# Reading a Nanobody Interface: Mutations Against an Alphaproteobacterial Cupin

The target is a cupin from Alphaproteobacteria.

Target sequence: MALQHAKSGEVIHLGALAPERGAAGTAALVKSDRFEAIHLVVPAGSTIPPHHVAGYLTLHCLEGRVTLGPTNIALGAGDWVYLERGDQHSVQGIEDARLLLTILFDTPPTP

Starting nanobody, the first template, numbered sequentially: QVQLVESGGGLVQPGRSLRLSCAASGYRSIKYYEAWYRQAPGKQRELVASIDIFGKTKYADSVKGRFTISRDNGKNTVYLQMNSLKPEDTAVYYCNVNRGEYWGQGTQVTVSS

A model of the two together, with the target as the first chain:
Amino acid sequence: MALQHAKSGEVIHLGALAPERGAAGTAALVKSDRFEAIHLVVPAGSTIPPHHVAGYLTLHCLEGRVTLGPTNIALGAGDWVYLERGDQHSVQGIEDARLLLTILFDTPPTP
Amino acid sequence: QVQLVESGGGLVQPGRSLRLSCAASGYRSIKYYEAWYRQAPGKQRELVASIDIFGKTKYADSVKGRFTISRDNGKNTVYLQMNSLKPEDTAVYYCNVNRGEYWGQGTQVTVSS
């Protein structure tokens, strides 16, 4: 079941996502040729293993608390970090967490 | 352009094994849901196995204990190990990323004498 992506100019309230936007689970909010925004849902005790992405990324912790491995970077609500391309980090939930992940692609997708 | 390419299908005898691969070329983002589906002639496409962003797996009852889904994030590839194959496993197998955002074109698996 595909989730509804945000339209240009549409205001998304990240503090209270609607169910059709993936409030219960990780899903893309926006996908474009230049960037992608993903709402990450990370329950306490869960770990997202490292993933390869083609670009720089930022993480903004919206609620809860996570740590990024292997470096043990901690993010709580309101915290933001960027990671260089090629840096792969796991994300471990310490408290039930939600984050905004934005991926900034190095190049446009090949047609 | 994102392209999911399945491979590893073929014709095999009952009781044998096959390993399917799905390579995601041009995919630049996080795969937070990866799955194998299959469709036999005249039937609806059905979920065979899935693996979520945490590595948690689910299987159709008909394949539990025989099939294993796994992934290699370094190779951007998801696998389906199919052991103890039965004629009822005959189908076109499709890989799926992010709950229907992308589908492969399918690979045929035929199990017969």

Every structure and every binding effect below is a computed prediction; none of these proteins has been made or tested in the laboratory.

## 1. R28Y

Arg28 sits in CDR1. Does R28Y make this binder stickier to the target?

Result: No, about equally sticky, by prediction, so the template keeps Arg28. The arginine side chain hydrogen-bonds to the backbone of the target's Asp33 and Thr107 and packs against Ala54, Phe105 and Pro109. Tyr28 gives up those hydrogen bonds but packs against the target's Lys31 and Phe105. The backbone hydrogen bond between residue 28 and Ala54 survives. The tyrosine's aromatic packing probably makes up for the lost polar contacts.

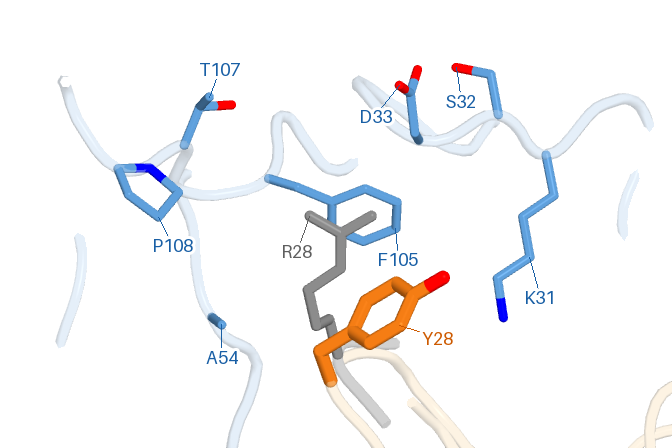
R28Y beside target residues Lys31, Asp33, Ala54, Phe105 and Thr107, with the old side chain in gray, the new one in orange and the target in blue. Dashes in these pictures mark polar contacts in a single prediction; only those that persist from model to model count as bonds in the text.

## 2. R28K

The same CDR1 position now receives a lysine. Estimate whether R28K improves, impairs, or maintains binding.

Result: Likely impairs, in the model's view, and the template is unchanged. Arg28 makes the contacts described above with Asp33, Ala54, Phe105, Thr107 and Pro109 of the target. For Lys28 the prediction settles on no reliable bound arrangement, so there is no trustworthy list of what replaces them. Since lysine keeps the positive charge, charge alone is probably not what makes arginine suitable here.

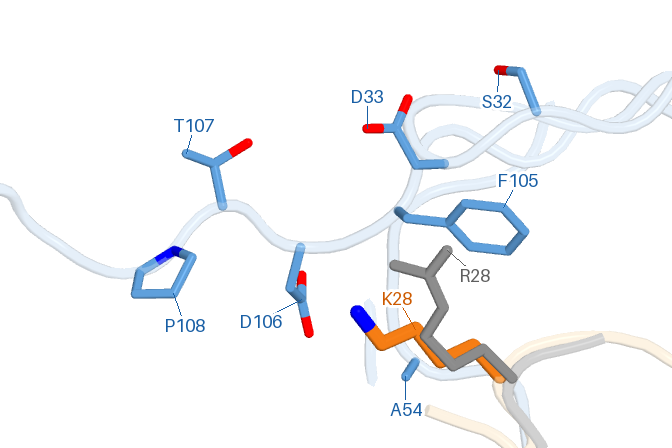
R28K beside target residues Asp33, Ala54, Phe105 and Thr107.

## 3. E101D

Glu101 is in CDR3. Is the E101D variant a stronger binder?

Result: Yes, stronger, as predicted, and Asp101 enters the template. Glu101 packs against the target's Lys31 and forms a salt bridge with it. Asp101 does both as well. The mutation shortens the side chain and keeps its negative charge, which still suits a positively charged partner. The listed contacts are the same before and after, so they don't explain the gain.

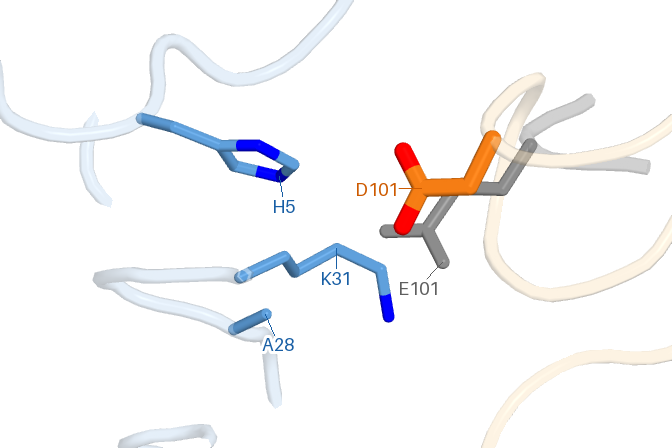
E101D beside target residues His5, Ala28 and Lys31.

## 4. F54L

Phe54 is a CDR2 residue. Could you give me your best estimate of whether F54L strengthens, weakens or preserves binding to the target?

Result: Preserves it, by this computed estimate; the template retains Phe54. The phenylalanine packs against Val42, Pro43, Ser46, Thr47 and Ile48 of the target, while Leu54 reaches only Pro43 and Ser46. Elsewhere, the binder's Arg99 gains packing against the target's Leu3. A smaller hydrophobic side chain seems to be tolerated here, even with fewer neighbors.

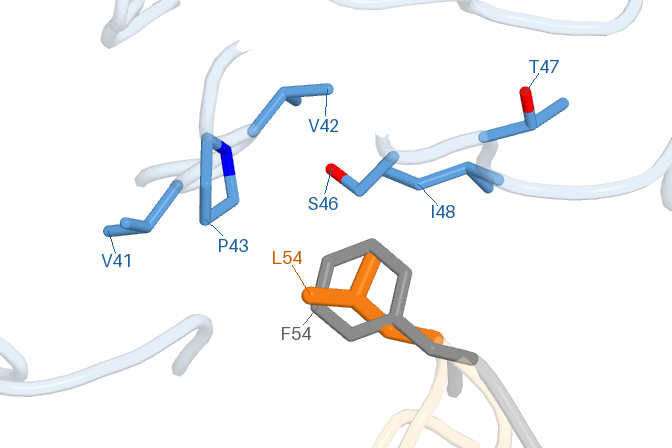
F54L beside target residues Val42, Pro43, Ser46, Thr47 and Ile48.

## 5. N98D

Asn98 lies in CDR3. Would the N98D variant bind the target less well than the template?

Result: No, it would bind better, according to the prediction, and the candidate becomes the new template. Asn98 makes only slight contact with the target's Lys31. Asp98 packs against that lysine and forms a salt bridge with it, while the binder's Asp101 gains a hydrogen bond to the target's His5. Placing a negative charge beside a positive one is the likely reason for the improvement.

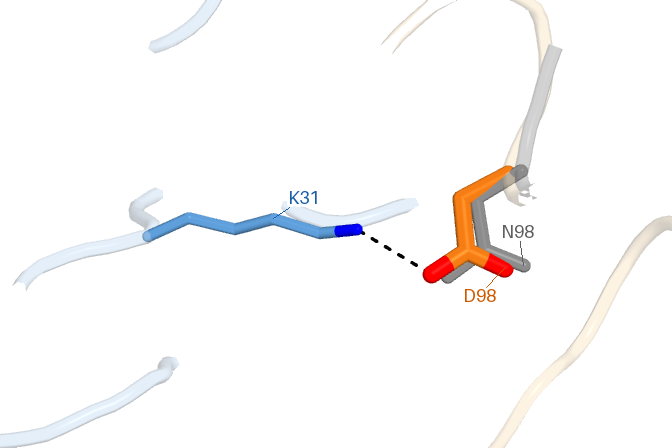
N98D beside target residue Lys31.

## 6. K31M

This mutation is at the binder's own Lys31, in CDR1, not the target's Lys31. Is binding to the target diminished in the K31M variant?

Result: Yes, greatly diminished, by prediction, and the template stays as it is. Neither Lys31 nor Met31 holds a steady contact with the target, but the whole binder shifts. Arg28 loses its hydrogen bond to the backbone of Asp33, along with its backbone hydrogen bond to Ala54 and its packing there. Tyr27 of the binder instead contacts the target's Glu36 and makes a backbone hydrogen bond with Ala54. The drop accompanies this shift, but the contacts don't show why the mutation causes it.

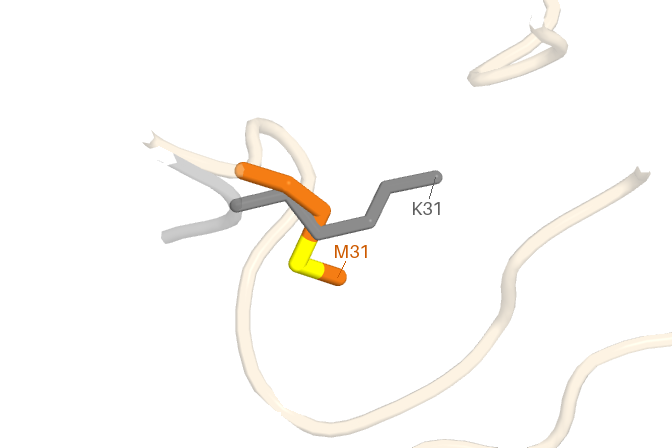
K31M in the binder, where no target residue is close enough to be drawn.

## 7. D98H

Back in CDR3, Asp98 is replaced by histidine. Does D98H make this binder stickier to the target?

Result: No, less sticky, the model predicts, so Asp98 remains in the template. Asp98 packs against the target's Lys31 and forms a salt bridge with it; His98 keeps only a hydrogen bond to that lysine. Histidine lacks aspartate's negative charge, and losing that attraction probably accounts for the decline.

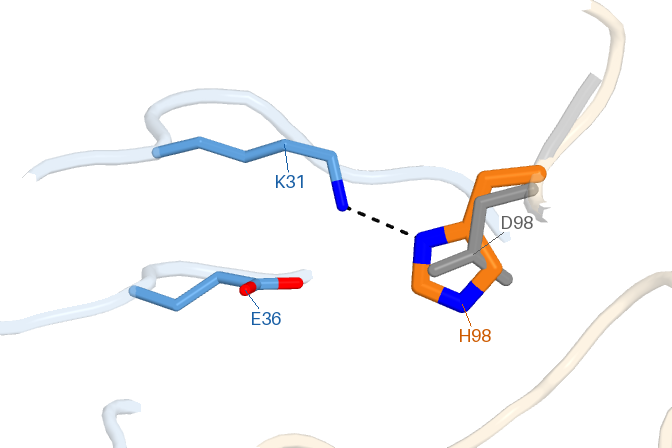
D98H beside target residues Lys31 and Glu36.

## 8. G100A

Gly100 sits between Arg99 and Asp101 in CDR3. Estimate whether G100A improves, impairs, or maintains binding.

Result: Likely impairs, and the predicted loss is large; the template keeps its glycine. Gly100 has no steady contact with the target, and Ala100 only grazes Leu3 and His5. The binder moves as a whole, however. Arg28 loses its hydrogen bond to the backbone of Asp33 and its packing against Ala54 and Phe105. New packing appears from Tyr27 to the target's Lys31 and from Tyr32 to Leu40 and Ile48. Even one added methyl group may be too bulky here, though the contacts don't prove it.

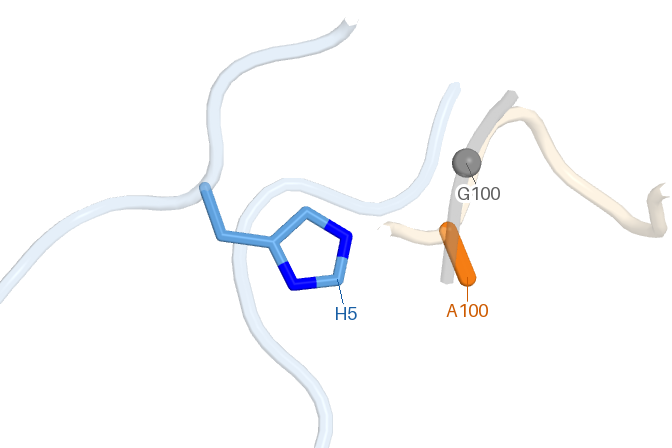
G100A beside target residue His5, with the old binder laid onto the new pose.

## 9. G55L

Gly55 is in CDR2. Is the G55L variant a stronger binder?

Result: Yes, stronger, by prediction, and Leu55 is carried forward in the template. Gly55 has no steady contact with the target, whereas Leu55 packs against Pro49. The binder's Ile30 also gains packing against Ile103. A hydrophobic side chain meeting a nonpolar proline is a plausible source of the gain.

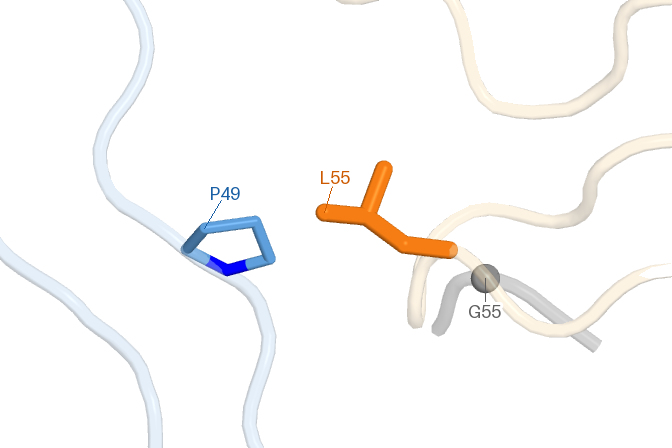
G55L beside target residue Pro49.

## 10. D98Q

Position 98 in CDR3 is changed again, this time to glutamine. Could you give me your best estimate of whether D98Q strengthens, weakens or preserves binding to the target?

Result: Weakens, by this modelled estimate, and the template holds on to Asp98. The aspartate's packing and salt bridge with the target's Lys31 give way to a faint contact from Gln98. Ile30 trades Val53 and Ile103 for Ile38 and Leu101, and Arg99's side chain gains a hydrogen bond to the backbone of Thr26. Glutamine is polar but uncharged, so the missing charge is again the likely cause.

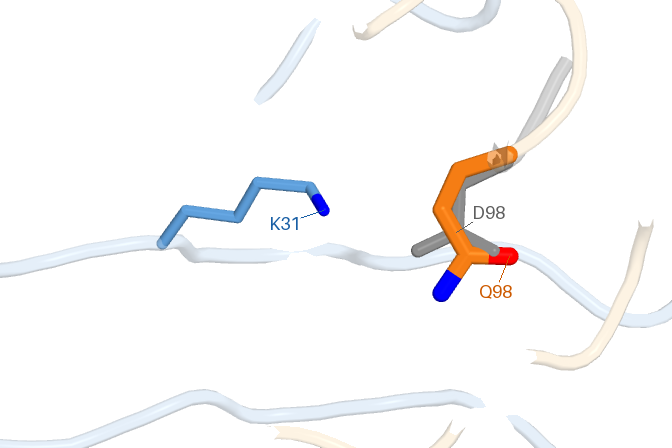
D98Q beside target residue Lys31.

## 11. K31M + F54V

This candidate joins a CDR1 mutation to a CDR2 mutation. Would the K31M + F54V variant bind the target less well than the template?

Result: No, it would bind better, by prediction, and both mutations enter the template. Residue 31 of the binder just grazes the target's His51, before and after. At position 54, phenylalanine packs against Val42, Pro43, Ser46, Thr47 and Ile48; valine keeps only Ser46 and Thr47. Elsewhere, Ser29 gains packing against Phe105, Ile53 against Thr26, and Arg99 a hydrogen bond to the backbone of Thr26. Arg28 loses its contacts with Thr107 and Pro109. The gain belongs to the pair: K31M alone is predicted to be harmful on an earlier template, and F54V is not tried alone.

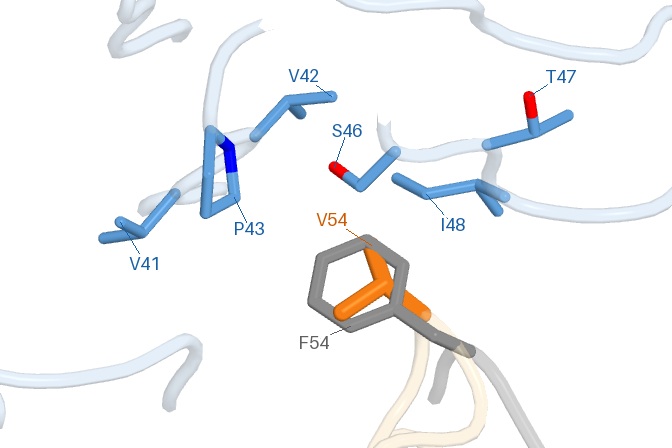
F54V beside target residues Val42, Pro43, Ser46, Thr47 and Ile48.

## 12. R99L

Arg99 is a CDR3 residue. Is binding to the target diminished in the R99L variant?

Result: No, it is undiminished in the prediction, though not improved, so the template keeps Arg99. The arginine packs against the target's Leu3, and its side chain hydrogen-bonds to the backbone of Thr26. Leu99 loses the hydrogen bond but still packs against Leu3, and Val54 gains packing against Ala23. Hydrophobic contact with Leu3 is probably enough to offset the lost polar one.

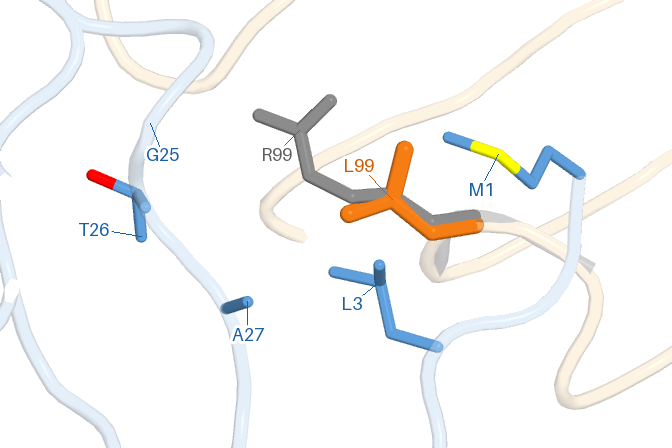
R99L beside target residues Leu3 and Thr26.

## 13. Y32R

Tyr32 is in CDR1. Does Y32R make this binder stickier to the target?

Result: No, less sticky, as computed; Tyr32 stays in the template. The tyrosine packs against Thr26, Ala27, Ala28 and Ile38, and its side chain hydrogen-bonds to the backbone of Ala28. Arg32 keeps the packing against Thr26 and Ile38 and forms a salt bridge with Glu36, but it also puts a positive charge close to the target's Lys31. That repulsion, together with the lost aromatic packing, probably outweighs the new salt bridge.

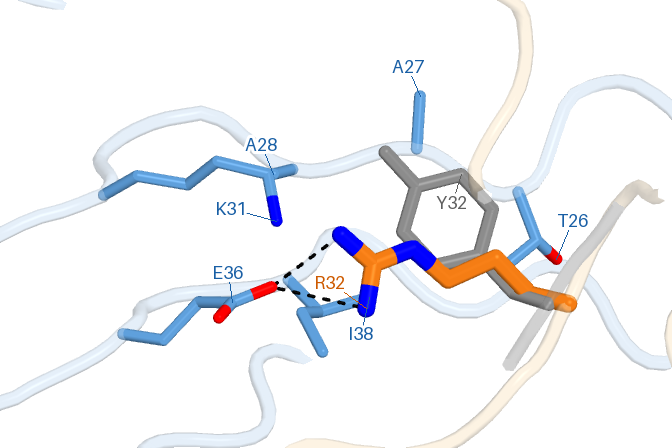
Y32R beside target residues Thr26, Ala27, Ala28, Lys31, Glu36 and Ile38.

## 14. I30V

Ile30 is also in CDR1. Estimate whether I30V improves, impairs, or maintains binding.

Result: Likely maintains, by prediction, and the template keeps isoleucine. Ile30 packs against His51, Val53 and Ile103 of the target; Val30 retains only the His51 contact. Valine is slightly smaller but still hydrophobic, which may be why the loss of two neighbors costs little.

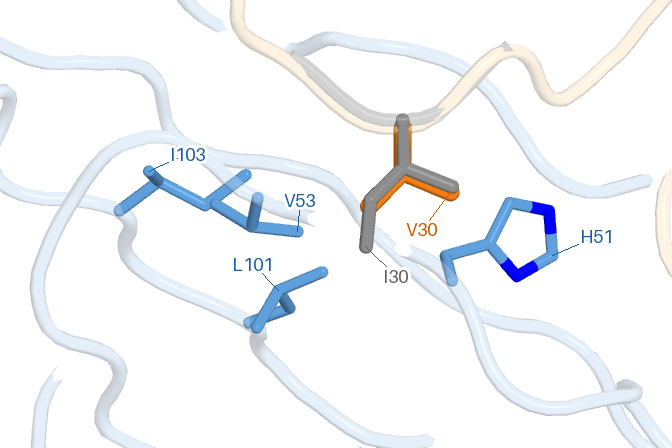
I30V beside target residues His51, Val53, Leu101 and Ile103.

## 15. Y32F

Tyr32 is now replaced by phenylalanine, which lacks only the hydroxyl group. Is the Y32F variant a stronger binder?

Result: No, it binds about as well in the prediction, and the template is unchanged. Phe32 loses the hydrogen bond to the backbone of Ala28 but keeps the packing against Thr26, Ala27, Ala28 and Ile38. Ile30 also swaps Val53 and Ile103 for Ile38 and Leu101, and Ser29 no longer packs against Phe105. The aromatic ring probably matters more at this position than the hydroxyl.

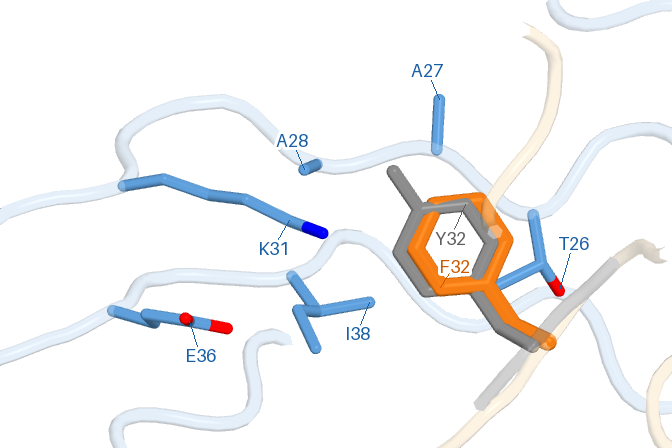
Y32F beside target residues Thr26, Ala27, Ala28 and Ile38.

## 16. S29R

Ser29 lies in CDR1. Could you give me your best estimate of whether S29R strengthens, weakens or preserves binding to the target?

Result: Weakens, by this predicted estimate, so the serine stays in the template. Ser29 hydrogen-bonds to the target's Glu36 and packs against Phe105. Arg29 forms a salt bridge with Glu36, hydrogen-bonds to the backbone of Ser32, and packs against Phe105, Pro109 and Lys31. Meanwhile, Tyr32 loses Ile38, and Asp101 loses its packing against the target's Lys31. Crowding a positive arginine against that lysine may explain why the added contacts don't help.

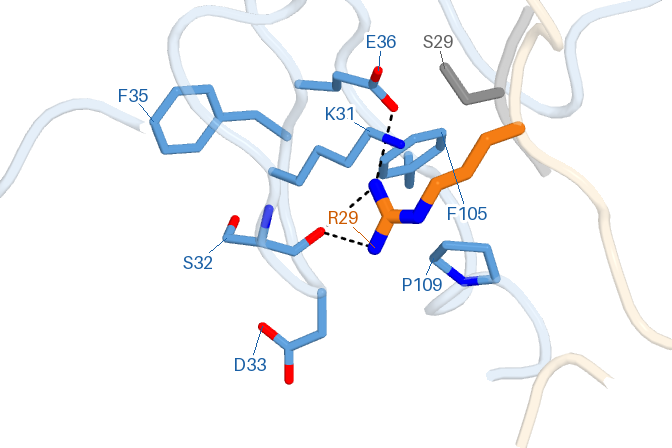
S29R beside target residues Lys31, Ser32, Glu36, Phe105 and Pro109.

## 17. L55I

Leu55, in CDR2, is exchanged for isoleucine. Would the L55I variant bind the target less well than the template?

Result: No, about as well, by prediction, and Leu55 remains. Both side chains pack against the target's Pro49. Around them, Ile30 gains Ile38 and Leu101 but loses Val53, and Ser29 loses Phe105. The two residues are similar in size and equally hydrophobic, which probably explains the even result.

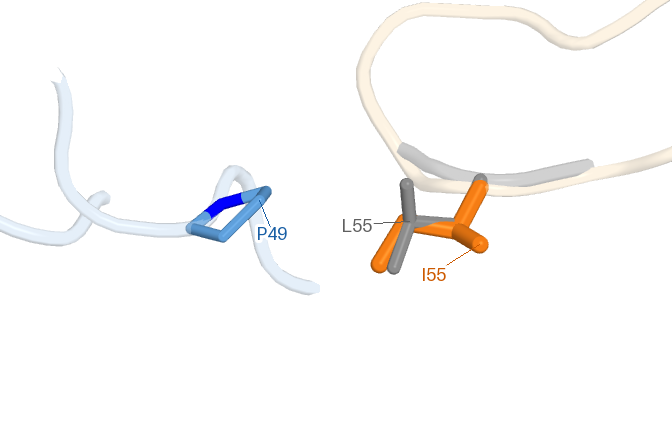
L55I beside target residue Pro49.

## The best design

The best design is the template that emerges from K31M + F54V. It carries K31M, F54V, G55L, N98D and E101D, and is predicted to bind far better than the starting nanobody.

Final sequence: QVQLVESGGGLVQPGRSLRLSCAASGYRSIMYYEAWYRQAPGKQRELVASIDIVLKTKYADSVKGRFTISRDNGKNTVYLQMNSLKPEDTAVYYCNVDRGDYWGQGTQVTVSS

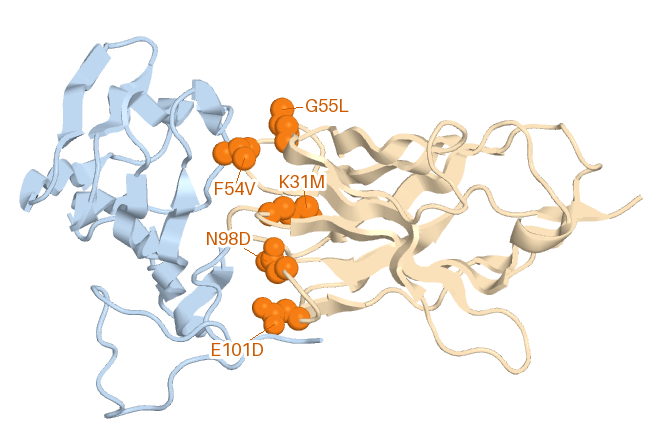
The whole final complex, with the target in pale blue, the binder in pale orange and the side chains that differ from the start as orange spheres.

## What this target wants from a binder

The predictions favor negative charge in CDR3 facing the target's Lys31. At position 98, aspartate is predicted to beat asparagine, histidine and glutamine, each of which lacks its charge. At 101, aspartate is favored over glutamate, for reasons the contacts leave open. Position 100 is best left as glycine, while 99 accepts arginine or leucine, both of which pack against Leu3.

In CDR2, position 55 favors a hydrophobic side chain, leucine or isoleucine, against Pro49. Position 54 appears to accept phenylalanine or leucine; valine is present in the best design, but its own effect is unknown because it arrived with K31M.

In CDR1, position 32 wants an aromatic ring, position 30 a hydrophobic residue such as isoleucine or valine, and position 29 the small, polar serine rather than arginine. Position 28 accepts arginine or tyrosine but not lysine. Methionine at the binder's position 31 is a gamble: the predictions disfavor it alone on an earlier template, yet favor it paired with F54V on a later one.

The main thing to avoid is new positive charge near the target's Lys31. Arginine at 29 or 32 is predicted to weaken binding even though it forms a salt bridge with Glu36. Mutations at residues with little direct contact also deserve caution, since K31M alone and G100A both come with a shifted pose and a large predicted loss.